The target is a nuclear transport factor 2 family protein from Thalassotalea: MNNYKQYIYALLMLLTSYSLYANDELNNVLDSYHQAAAAADFKQYFALLADEGVFLGTDASERWSKKEFAQYVKPYFNQGKGWKYVSTERNFSPIAGTNLVFFDELLHNDHYGQCRGSGVLRLKNNQWQILQYNLSVMVPNEVSSEVVSVIRNVEKAN

The starting binder is a 124-residue nanobody (VHH): QVQLQESGGGLVQAGGSLRLSCTVSGRTLSMLIVGWFRQAAGKGREFVAAMSGKSGRAYHTDSVKGRFTISKDSAKNTMYLQMNSLKPEDTAVYYCAHVLSMLGARDPEEYYNWGQGTQVTVSS

The two are predicted to dock like this:
Amino acid sequence: MNNYKQYIYALLMLLTSYSLYANDELNNVLDSYHQAAAAADFKQYFALLADEGVFLGTDASERWSKKEFAQYVKPYFNQGKGWKYVSTERNFSPIAGTNLVFFDELLHNDHYGQCRGSGVLRLKNNQWQILQYNLSVMVPNEVSSEVVSVIRNVEKAN
Amino acid sequence: QVQLQESGGGLVQAGGSLRLSCTVSGRTLSMLIVGWFRQAAGKGREFVAAMSGKSGRAYHTDSVKGRFTISKDSAKNTMYLQMNSLKPEDTAVYYCAHVLSMLGARDPEEYYNWGQGTQVTVSS
Repeated sequence: MNNYKQYIYALLMLLTSYSLYANDELNNVLDSYHQAAAAADFKQYFALLADEGVFLGTDASERWSKKEFAQYVKPYFNQGKGWKYVSTERNFSPIAGTNLVFFDELLHNDHYGQCRGSGVLRLKNNQWQILQYNLSVMVPNEVSSEVVSVIRNVEKAN
Repeated sequence: QVQLQESGGGLVQAGGSLRLSCTVSGRTLSMLIVGWFRQAAGKGREFVAAMSGKSGRAYHTDSVKGRFTISKDSAKNTMYLQMNSLKPEDTAVYYCAHVLSMLGARDPEEYYNWGQGTQVTVSS
């Protein structure tokens, strides 16, 4: 067996192992994010957001900086009430040559139904943090015209 | 601690008007979504209307559309429910509370810091 083939196999094993460890760490960040929300763990939840992080809520008016979002949710977390999202599908897309990974996930919430979470993770000082998290309620295509009609009626009344 | 207090209830003839107030302390109104519910005798709490203090966008349940209007006065840290063309079936205790998201605005179990309520009685 050629010596360079052994080096190629070793390199491939190192590359695949590194990729598996990176995905595990990225999964742990997002899992901890949702677990902290469900536990109303204010300190842990906001430690996973970068200082310049942005949360985009389901309403068009809801663009929150980390500071604004922390202020907004504090009375709910202080009462021991958070929210529970369960990820049912998750994808990571590393941006080559950078410390950035964008992600998307499907979520279930008992109250709101199927949602999508998406955003950007950044590695800094050996710590992955969320730069952006975007939360959207999913609208099946089969009912989209009815949903748009309801939205238009609300907009006319406002 | 966030506190909400209802006022403005009373006895009114059918076809009359009342304005309910929900005064908020412990937090600026722009950081809340406030909802109004009502509870008739022997019934559960029924959603009436909600408004985001940040956006001013409102949603009213179908049975009160055109008659009831939720509004806000940020300087007074107060949400209002203007009730016009009142009917005997509007008789109830009216409550205000706040919710994290408009997505949960119709569900009373999603609401926090309920006030004590204010009685509205509409006579025929």

Numbering runs sequentially along each chain, with no antibody scheme. The site centres on a target helix bearing Gln71, Tyr72, Pro75 and Tyr76, which with Trp64 and Trp83 offers a largely aromatic surface. The binder's CDR3 also reaches a patch of target Thr58, Tyr112 and Val137, while CDR2 meets target Val154 and Asn158. Every structure and binding outcome here is computed, and nothing has been measured.

## Mutant 1

The starting design, our first baseline, receives p.Ala58Ser, p.Ser101Val, p.Leu103Ile and p.Asn113Thr. The Ala58 backbone hydrogen-bonds to target Asn158, and Leu103 rests against target Thr58, Tyr112 and Val137. Ser101 has no stable contact, and Asn113 grazes target Gln79.

The mutant's predicted engagement with the target fades sharply. No reliable bound arrangement emerges, so there are no new contacts to read, and the loss cannot be pinned on one replacement.

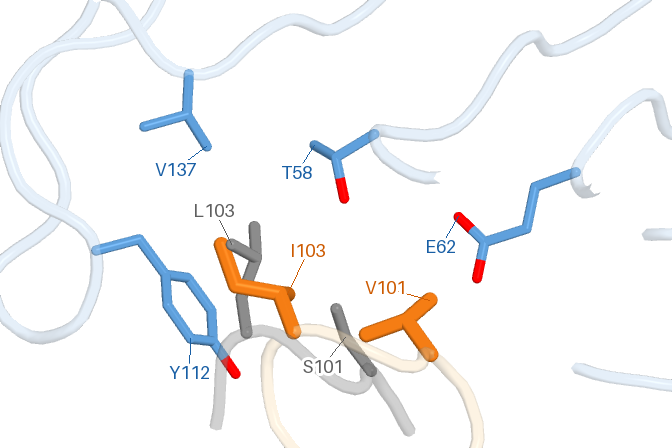
Replacements p.Leu103Ile and p.Ser101Val, with old side chains gray, new ones orange, and target Thr58, Glu62, Tyr112 and Val137 blue. Here and below, any dashes link polar atoms that lie close in one sampled model; some don't hold up in repeat predictions, and the text doesn't count them.

## Mutant 2

The replacement p.His98Tyr alters a CDR3 histidine that both hydrogen-bonds to and lies against target Tyr76.

Were the binder to take it on, the expected result would be a large loss of binding. The complex can no longer be modelled with confidence. Tyrosine is longer than histidine and probably cannot reproduce its hydrogen bond in the same space.

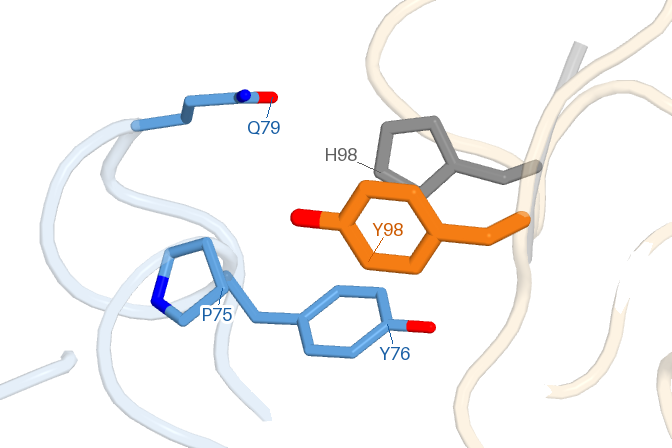
Replacement p.His98Tyr beside target Pro75, Tyr76 and Gln79.

## Mutant 3

This mutant combines p.Arg27Ile, p.Ala58Pro, p.Tyr59Phe and p.Leu103Arg. In CDR1, Arg27 hydrogen-bonds to the backbone of target Gln71 and Tyr72 and lies against Tyr72 and Pro75. Binder Tyr59 touches target Val154, while Ala58 and Leu103 sit as described above.

Judged against the baseline, the modelled hold is far looser, with no dependable placement. Removing the arginine's hydrogen bonds, constraining the backbone with proline or pushing a charge into a mostly nonpolar patch could each be responsible.

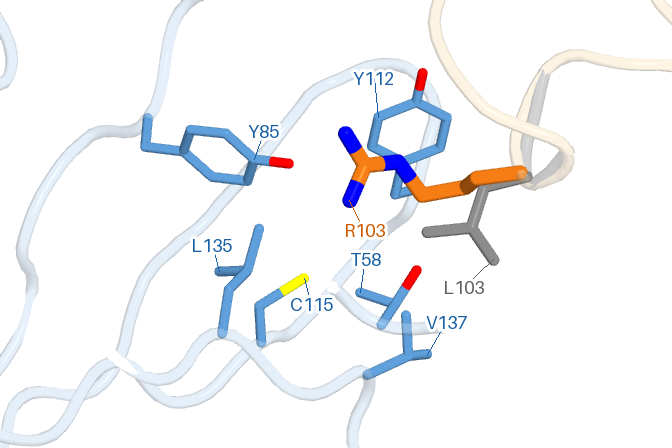
Replacement p.Leu103Arg laid onto the baseline pose, with target Thr58, Tyr85, Tyr112, Cys115, Leu135 and Val137.

## Mutant 4

Here p.Ala58Thr comes alone, at the CDR2 position whose backbone bonds to target Asn158.

The prediction for p.Ala58Thr: a worse binder. Threonine keeps the backbone bond and adds another hydrogen bond to target Asn158, so the contacts do not explain the decline. An extra hydrogen bond is no guarantee of a gain.

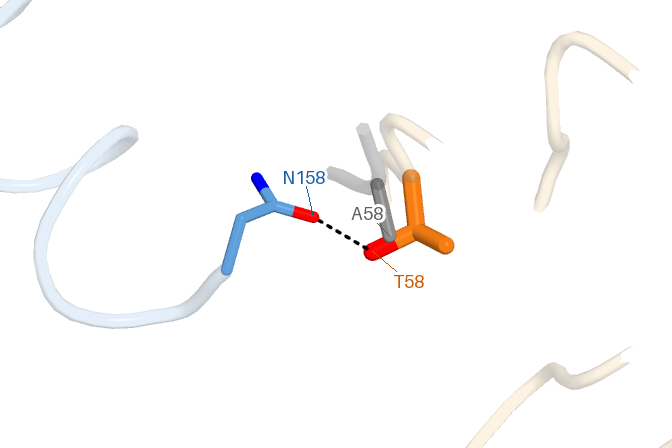
Replacement p.Ala58Thr next to target Asn158.

## Mutant 5

The replacements are p.Leu29Val, p.Lys54Leu, p.Gly56Asp and p.Leu100Ile. Leu29 has no lasting contact, Lys54 leans on target Trp64, and Gly56 brushes target Asn158. Leu100 nestles among target Tyr72, Tyr76 and Trp83, with a backbone hydrogen bond to Tyr72.

Taken as a whole, this mutant is predicted to bind more tightly, and it becomes the baseline. Leu54 touches both Trp64 and Tyr72 of the target, Ile100 keeps the leucine's contacts, and Val29 and Asp56 gain none. Elsewhere, binder Arg57 gains a salt bridge to target Asp59 and contact with Asn158, binder Glu110 hydrogen-bonds to target His111, and binder Met31 leaves target Gln71. Leucine plausibly suits two aromatic rings better than charged lysine does, but no single replacement can be credited.

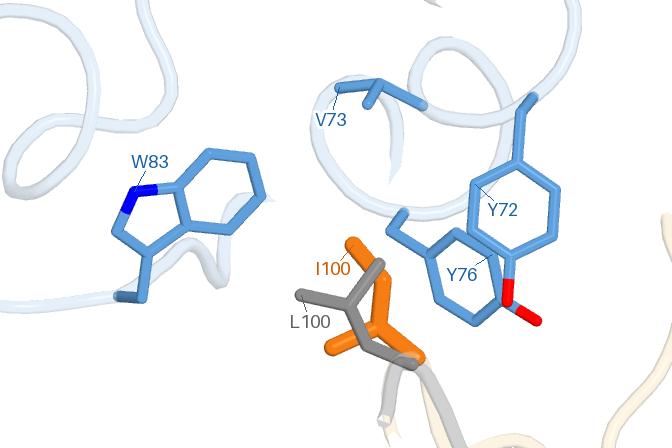
Replacement p.Leu100Ile among target Tyr72, Val73, Tyr76 and Trp83.

## Mutant 6

In CDR1, p.Ser30Asp replaces a serine that makes no consistent contact with the target.

Computed engagement intensifies, and Asp30 joins the baseline. The aspartate has no steady partner on the target either, so contacts leave the gain unexplained. An effect on loop shape or overall charge is possible.

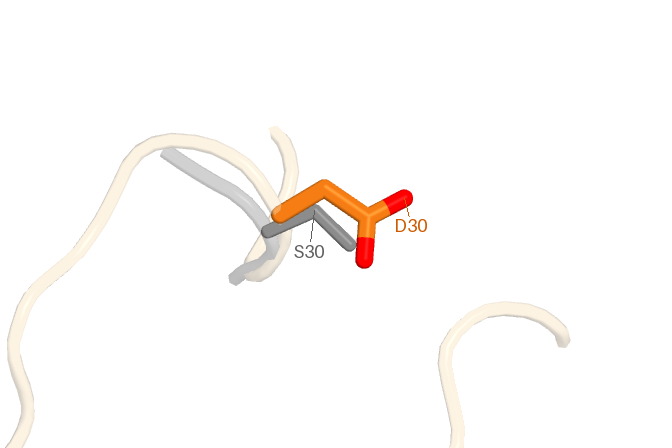
Replacement p.Ser30Asp, with no target residue close enough to draw.

## Mutant 7

In CDR3, p.Gly104Lys puts a long, charged side chain where glycine only skims target His111 and Tyr112.

Were the binder to adopt it, predicted binding would fall steeply. No trustworthy pose is found. There may be too little room for lysine, or the loop may need a backbone shape that glycine adopts more easily.

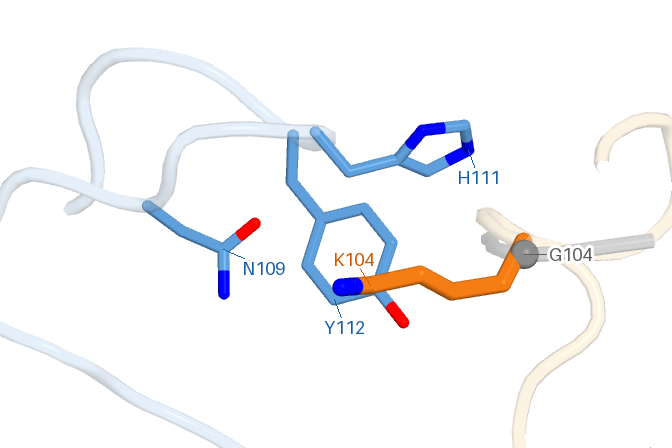
Replacement p.Gly104Lys laid onto the baseline pose, near target Asn109, His111 and Tyr112.

## Mutant 8

With p.Leu103Tyr, the only change is to the leucine that sits against target Thr58, Tyr112 and Val137.

Compared with the baseline, the predicted hold is much looser. The tyrosine still touches target Tyr112 and Val137 but misses Thr58. Binder Tyr111 loses its backbone hydrogen bond to target Lys81, while binder Val99 gains one to target Tyr76. A rigid ring with a polar tip probably fits this patch poorly and shifts the loop.

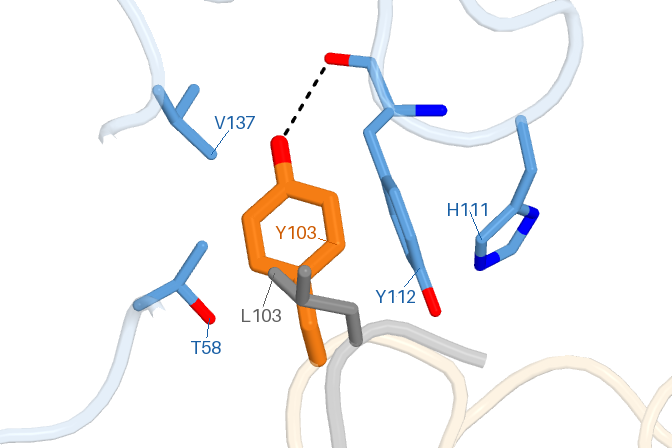
Replacement p.Leu103Tyr with target Thr58, His111, Tyr112 and Val137.

## Mutant 9

The replacement p.Tyr112Met concerns the binder's own Tyr112, in CDR3. It lies against target Tyr76, Gln79 and Lys81 and hydrogen-bonds to the Lys81 backbone.

For p.Tyr112Met: essentially no change in predicted binding, so the baseline keeps tyrosine. Methionine touches the same three residues, but the hydrogen bonds from binder positions 111 and 112 to target Lys81 disappear. Binder Gln1 now meets target Gln79, and the binder's Val99 backbone bonds to target Tyr76. Covering this surface may matter more than the tyrosine hydroxyl does.

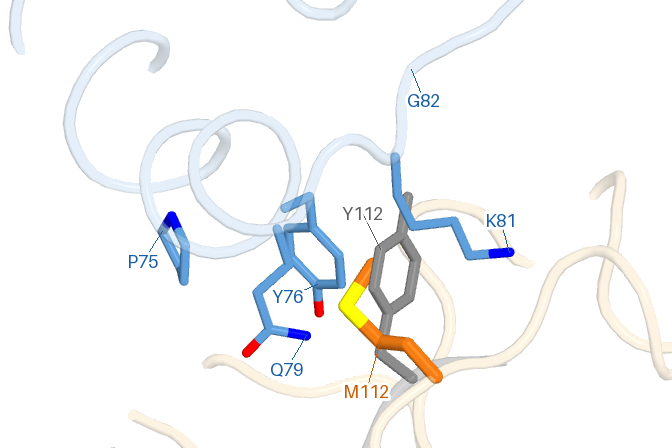
Replacement p.Tyr112Met against target Pro75, Tyr76, Gln79, Lys81 and Gly82.

## Mutant 10

Four CDR3 replacements come together: p.Ile100Pro, p.Leu103Met, p.Gly104Leu and p.Tyr112Phe. Ile100 sits in the target's aromatic cluster, Leu103 and Gly104 lie by target Tyr112, and binder Tyr112 covers target Tyr76, Gln79 and Lys81.

Taken together, they are expected to make binding far weaker. Pro100 keeps its backbone bond but no longer packs against target Tyr72 or Trp83, and Met103 retains only target Tyr112. Phe112 preserves its packing, though hydrogen bonds from binder positions 109, 111 and 112 to target Lys81 vanish. Binder Leu104, Val99 and Ser101 gain contacts with target His111, Tyr76 and Tyr112 respectively, which apparently cannot offset the losses.

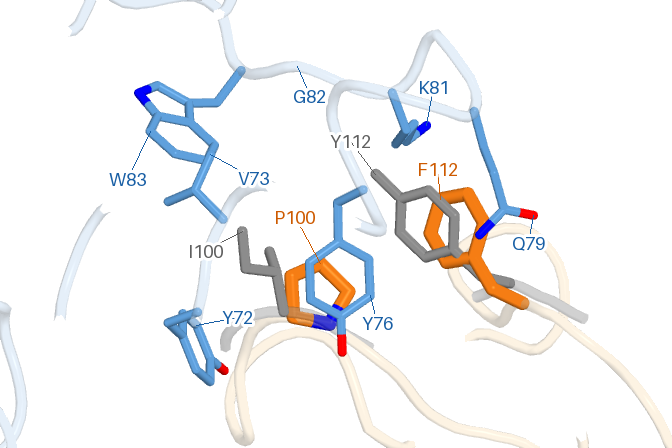
Replacements p.Tyr112Phe and p.Ile100Pro with target residues including Tyr72, Tyr76, Gln79, Lys81 and Trp83.

## Mutant 11

This one carries p.Leu32Pro, p.Ile100Leu, p.Leu103Phe and p.Asn113Tyr. Leu32 in CDR1 grazes target Tyr76, and Asn113 hydrogen-bonds to target Gln79. Binder Ile100 and Leu103 occupy the aromatic cluster and the nonpolar patch.

Modelled engagement drops drastically, and the binder has no convincing position on the target. Phe103 is a suspect, given how tyrosine fares there, but proline could also distort CDR1, and the effects are not separated.

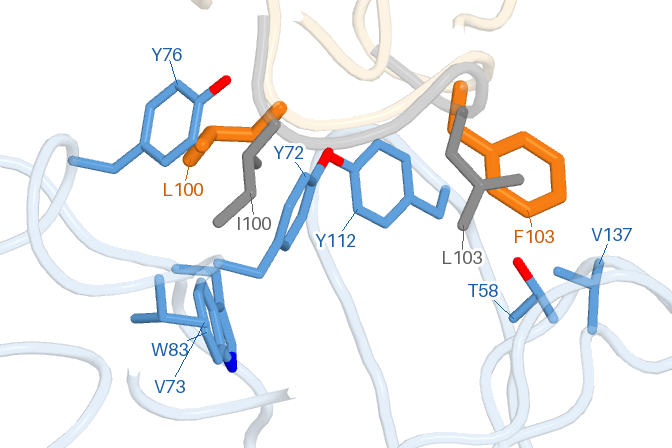
Replacements p.Leu103Phe and p.Ile100Leu laid onto the baseline pose, with target Thr58, Tyr72, Val73, Tyr76, Trp83, Tyr112 and Val137.

## Mutant 12

In CDR3, p.Asp107Val replaces an aspartate that hydrogen-bonds to target His111.

Were the binder to carry valine here, predicted binding would improve, so Val107 enters the baseline. It lies against the same histidine without the hydrogen bond. A carboxylate is costly to strip of water, so a small nonpolar contact with the ring may be the better trade.

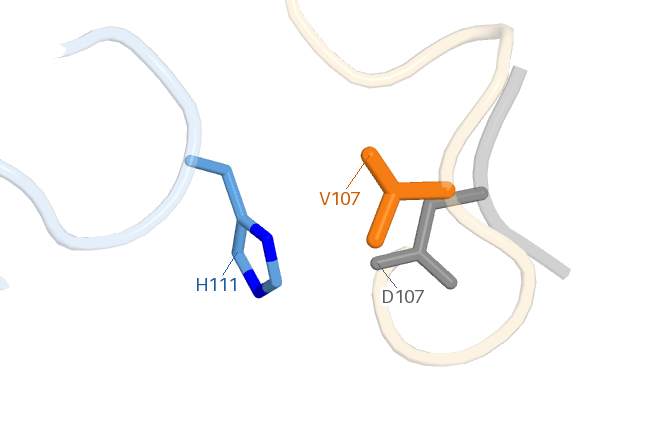
Replacement p.Asp107Val beside target His111.

## Mutant 13

Next door, p.Arg106Gly removes a CDR3 side chain with no persistent target contact.

Set against the baseline, the computed hold is neither clearly firmer nor looser, and Arg106 stays. Glycine makes no stable contact either, which suggests that this side chain contributes little to the interface.

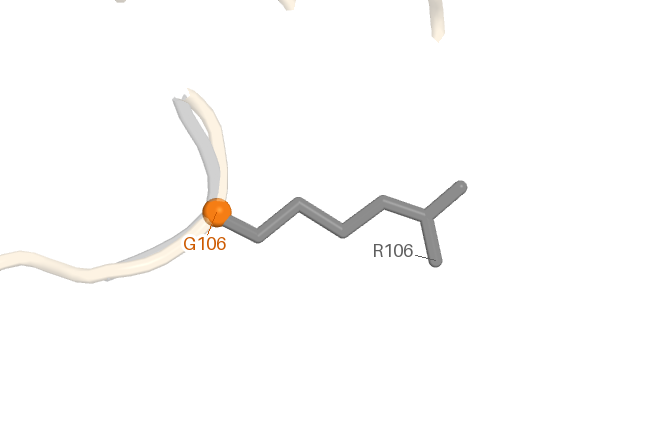
Replacement p.Arg106Gly, with no target residue near enough to show.

## Mutant 14

With p.Ala58Leu, a larger side chain replaces the CDR2 alanine whose backbone bonds to target Asn158.

For p.Ala58Leu: about the same predicted binding, and alanine is retained. The backbone bond survives, binder Arg57 gains a salt bridge to target Glu155, and binder Met31 loses touch with target Tyr72. Size alone thus seems not to explain mutant 4. Threonine's branching next to the backbone might, although the two baselines differ.

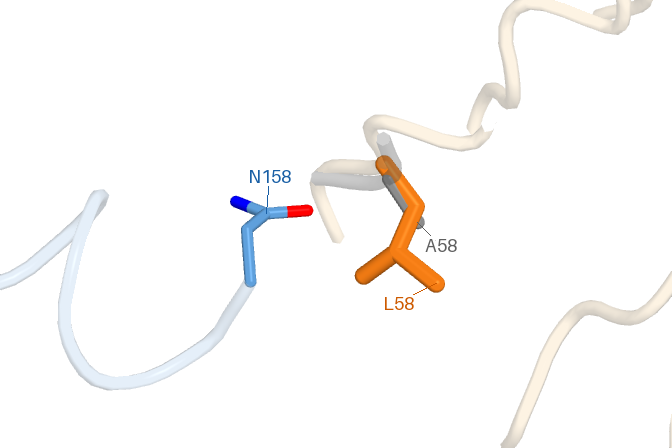
Replacement p.Ala58Leu next to target Asn158.

## Mutant 15

Here p.Ser52Asn accompanies three returns to starting residues: p.Asp30Ser, p.Ile100Leu and p.Val107Asp. Asp30 and Ser52 lack steady contacts, Ile100 sits among target Tyr72, Tyr76 and Trp83, and Val107 touches target His111.

As a set, these are predicted to leave the mutant binding far less tightly. Yet Leu100 adds target Val73, Asn52 brushes target Ser61 and Glu62, and Asp107 and the Val99 backbone hydrogen-bond to target His111 and Tyr76 respectively. Ser30 still has no partner. These contacts hardly explain the drop, but it fits with undoing Asp30 and Val107, each favorable on its own.

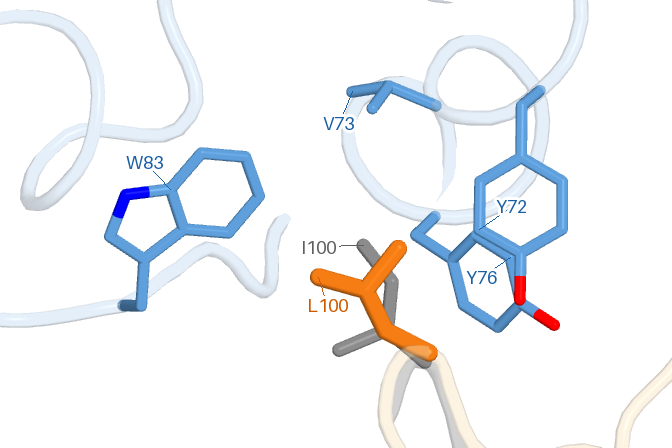
Replacement p.Ile100Leu among target Tyr72, Val73, Tyr76 and Trp83.

## Mutant 16

The replacement p.Tyr111Gly alters a CDR3 residue whose contact is a backbone hydrogen bond to target Lys81.

Predicted engagement weakens greatly, leaving no credible pose. Glycine could make the same backbone bond, and mutant 9 loses that bond at no evident cost. More likely the tyrosine supports the shape of CDR3, which flexible glycine would relax.

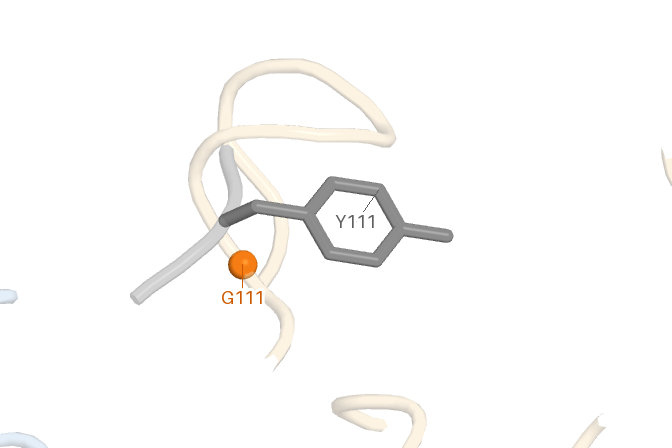
Replacement p.Tyr111Gly, with no target residue within drawing distance.

## Mutant 17

With p.Tyr112Asp, a short acidic residue replaces the binder tyrosine that covers target Tyr76, Gln79 and Lys81 and bonds to the Lys81 backbone.

Were the binder to take on aspartate, a major loss of binding would be expected. Its placement on the target becomes uncertain. Since methionine is tolerated here, the probable problem is lost nonpolar bulk, along with a charge placed beside an aromatic ring.

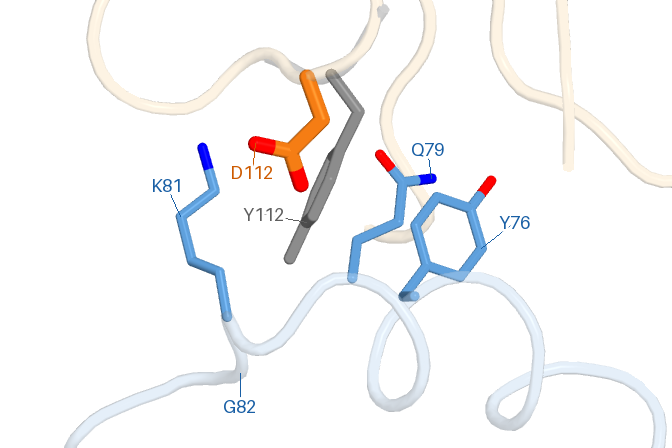
Replacement p.Tyr112Asp laid onto the baseline pose, with target Tyr76, Gln79, Lys81 and Gly82.

## What the predictions favor

The best design overall is mutant 12: QVQLQESGGGLVQAGGSLRLSCTVSGRTVDMLIVGWFRQAAGKGREFVAAMSGLSDRAYHTDSVKGRFTISKDSAKNTMYLQMNSLKPEDTAVYYCAHVISMLGARVPEEYYNWGQGTQVTVSS

It carries p.Leu29Val, p.Ser30Asp, p.Lys54Leu, p.Gly56Asp, p.Leu100Ile and p.Asp107Val. It is predicted to bind far better than the start, with a confidently modelled interface.

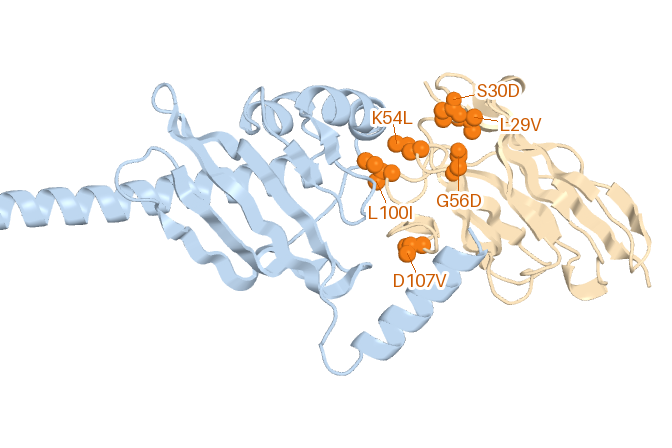
The whole final complex, with the target pale blue, the binder pale orange and side chains that differ from the start as orange spheres.

The predictions favor a binder that covers the target's aromatic surface with aliphatic side chains and a few well-placed polar ones. Binder Leu54 and Ile100 together span target Trp64, Tyr72, Tyr76 and Trp83, though neither is tested alone. Binder Arg27 bonds to the helix backbone, and His98 to target Tyr76.

Further along CDR3, the models prefer leucine at 103, glycine at 104 and valine over aspartate at 107. Binder position 112 needs a sizeable, largely nonpolar side chain such as tyrosine or methionine. Around it, the backbones of binder Glu109 and Tyr111 bond to target Lys81, Glu110 to target Tyr112, and Asn113 to target Gln79. Binder Asp30 is favored despite having no steady contact.

The predictions argue against tyrosine at binder positions 98 and 103, lysine at 104, glycine at 111, aspartate at 112 and, less strongly, threonine at 58. On this target they appear to reward side-chain fit and a well-supported CDR3 more than added hydrogen bonds.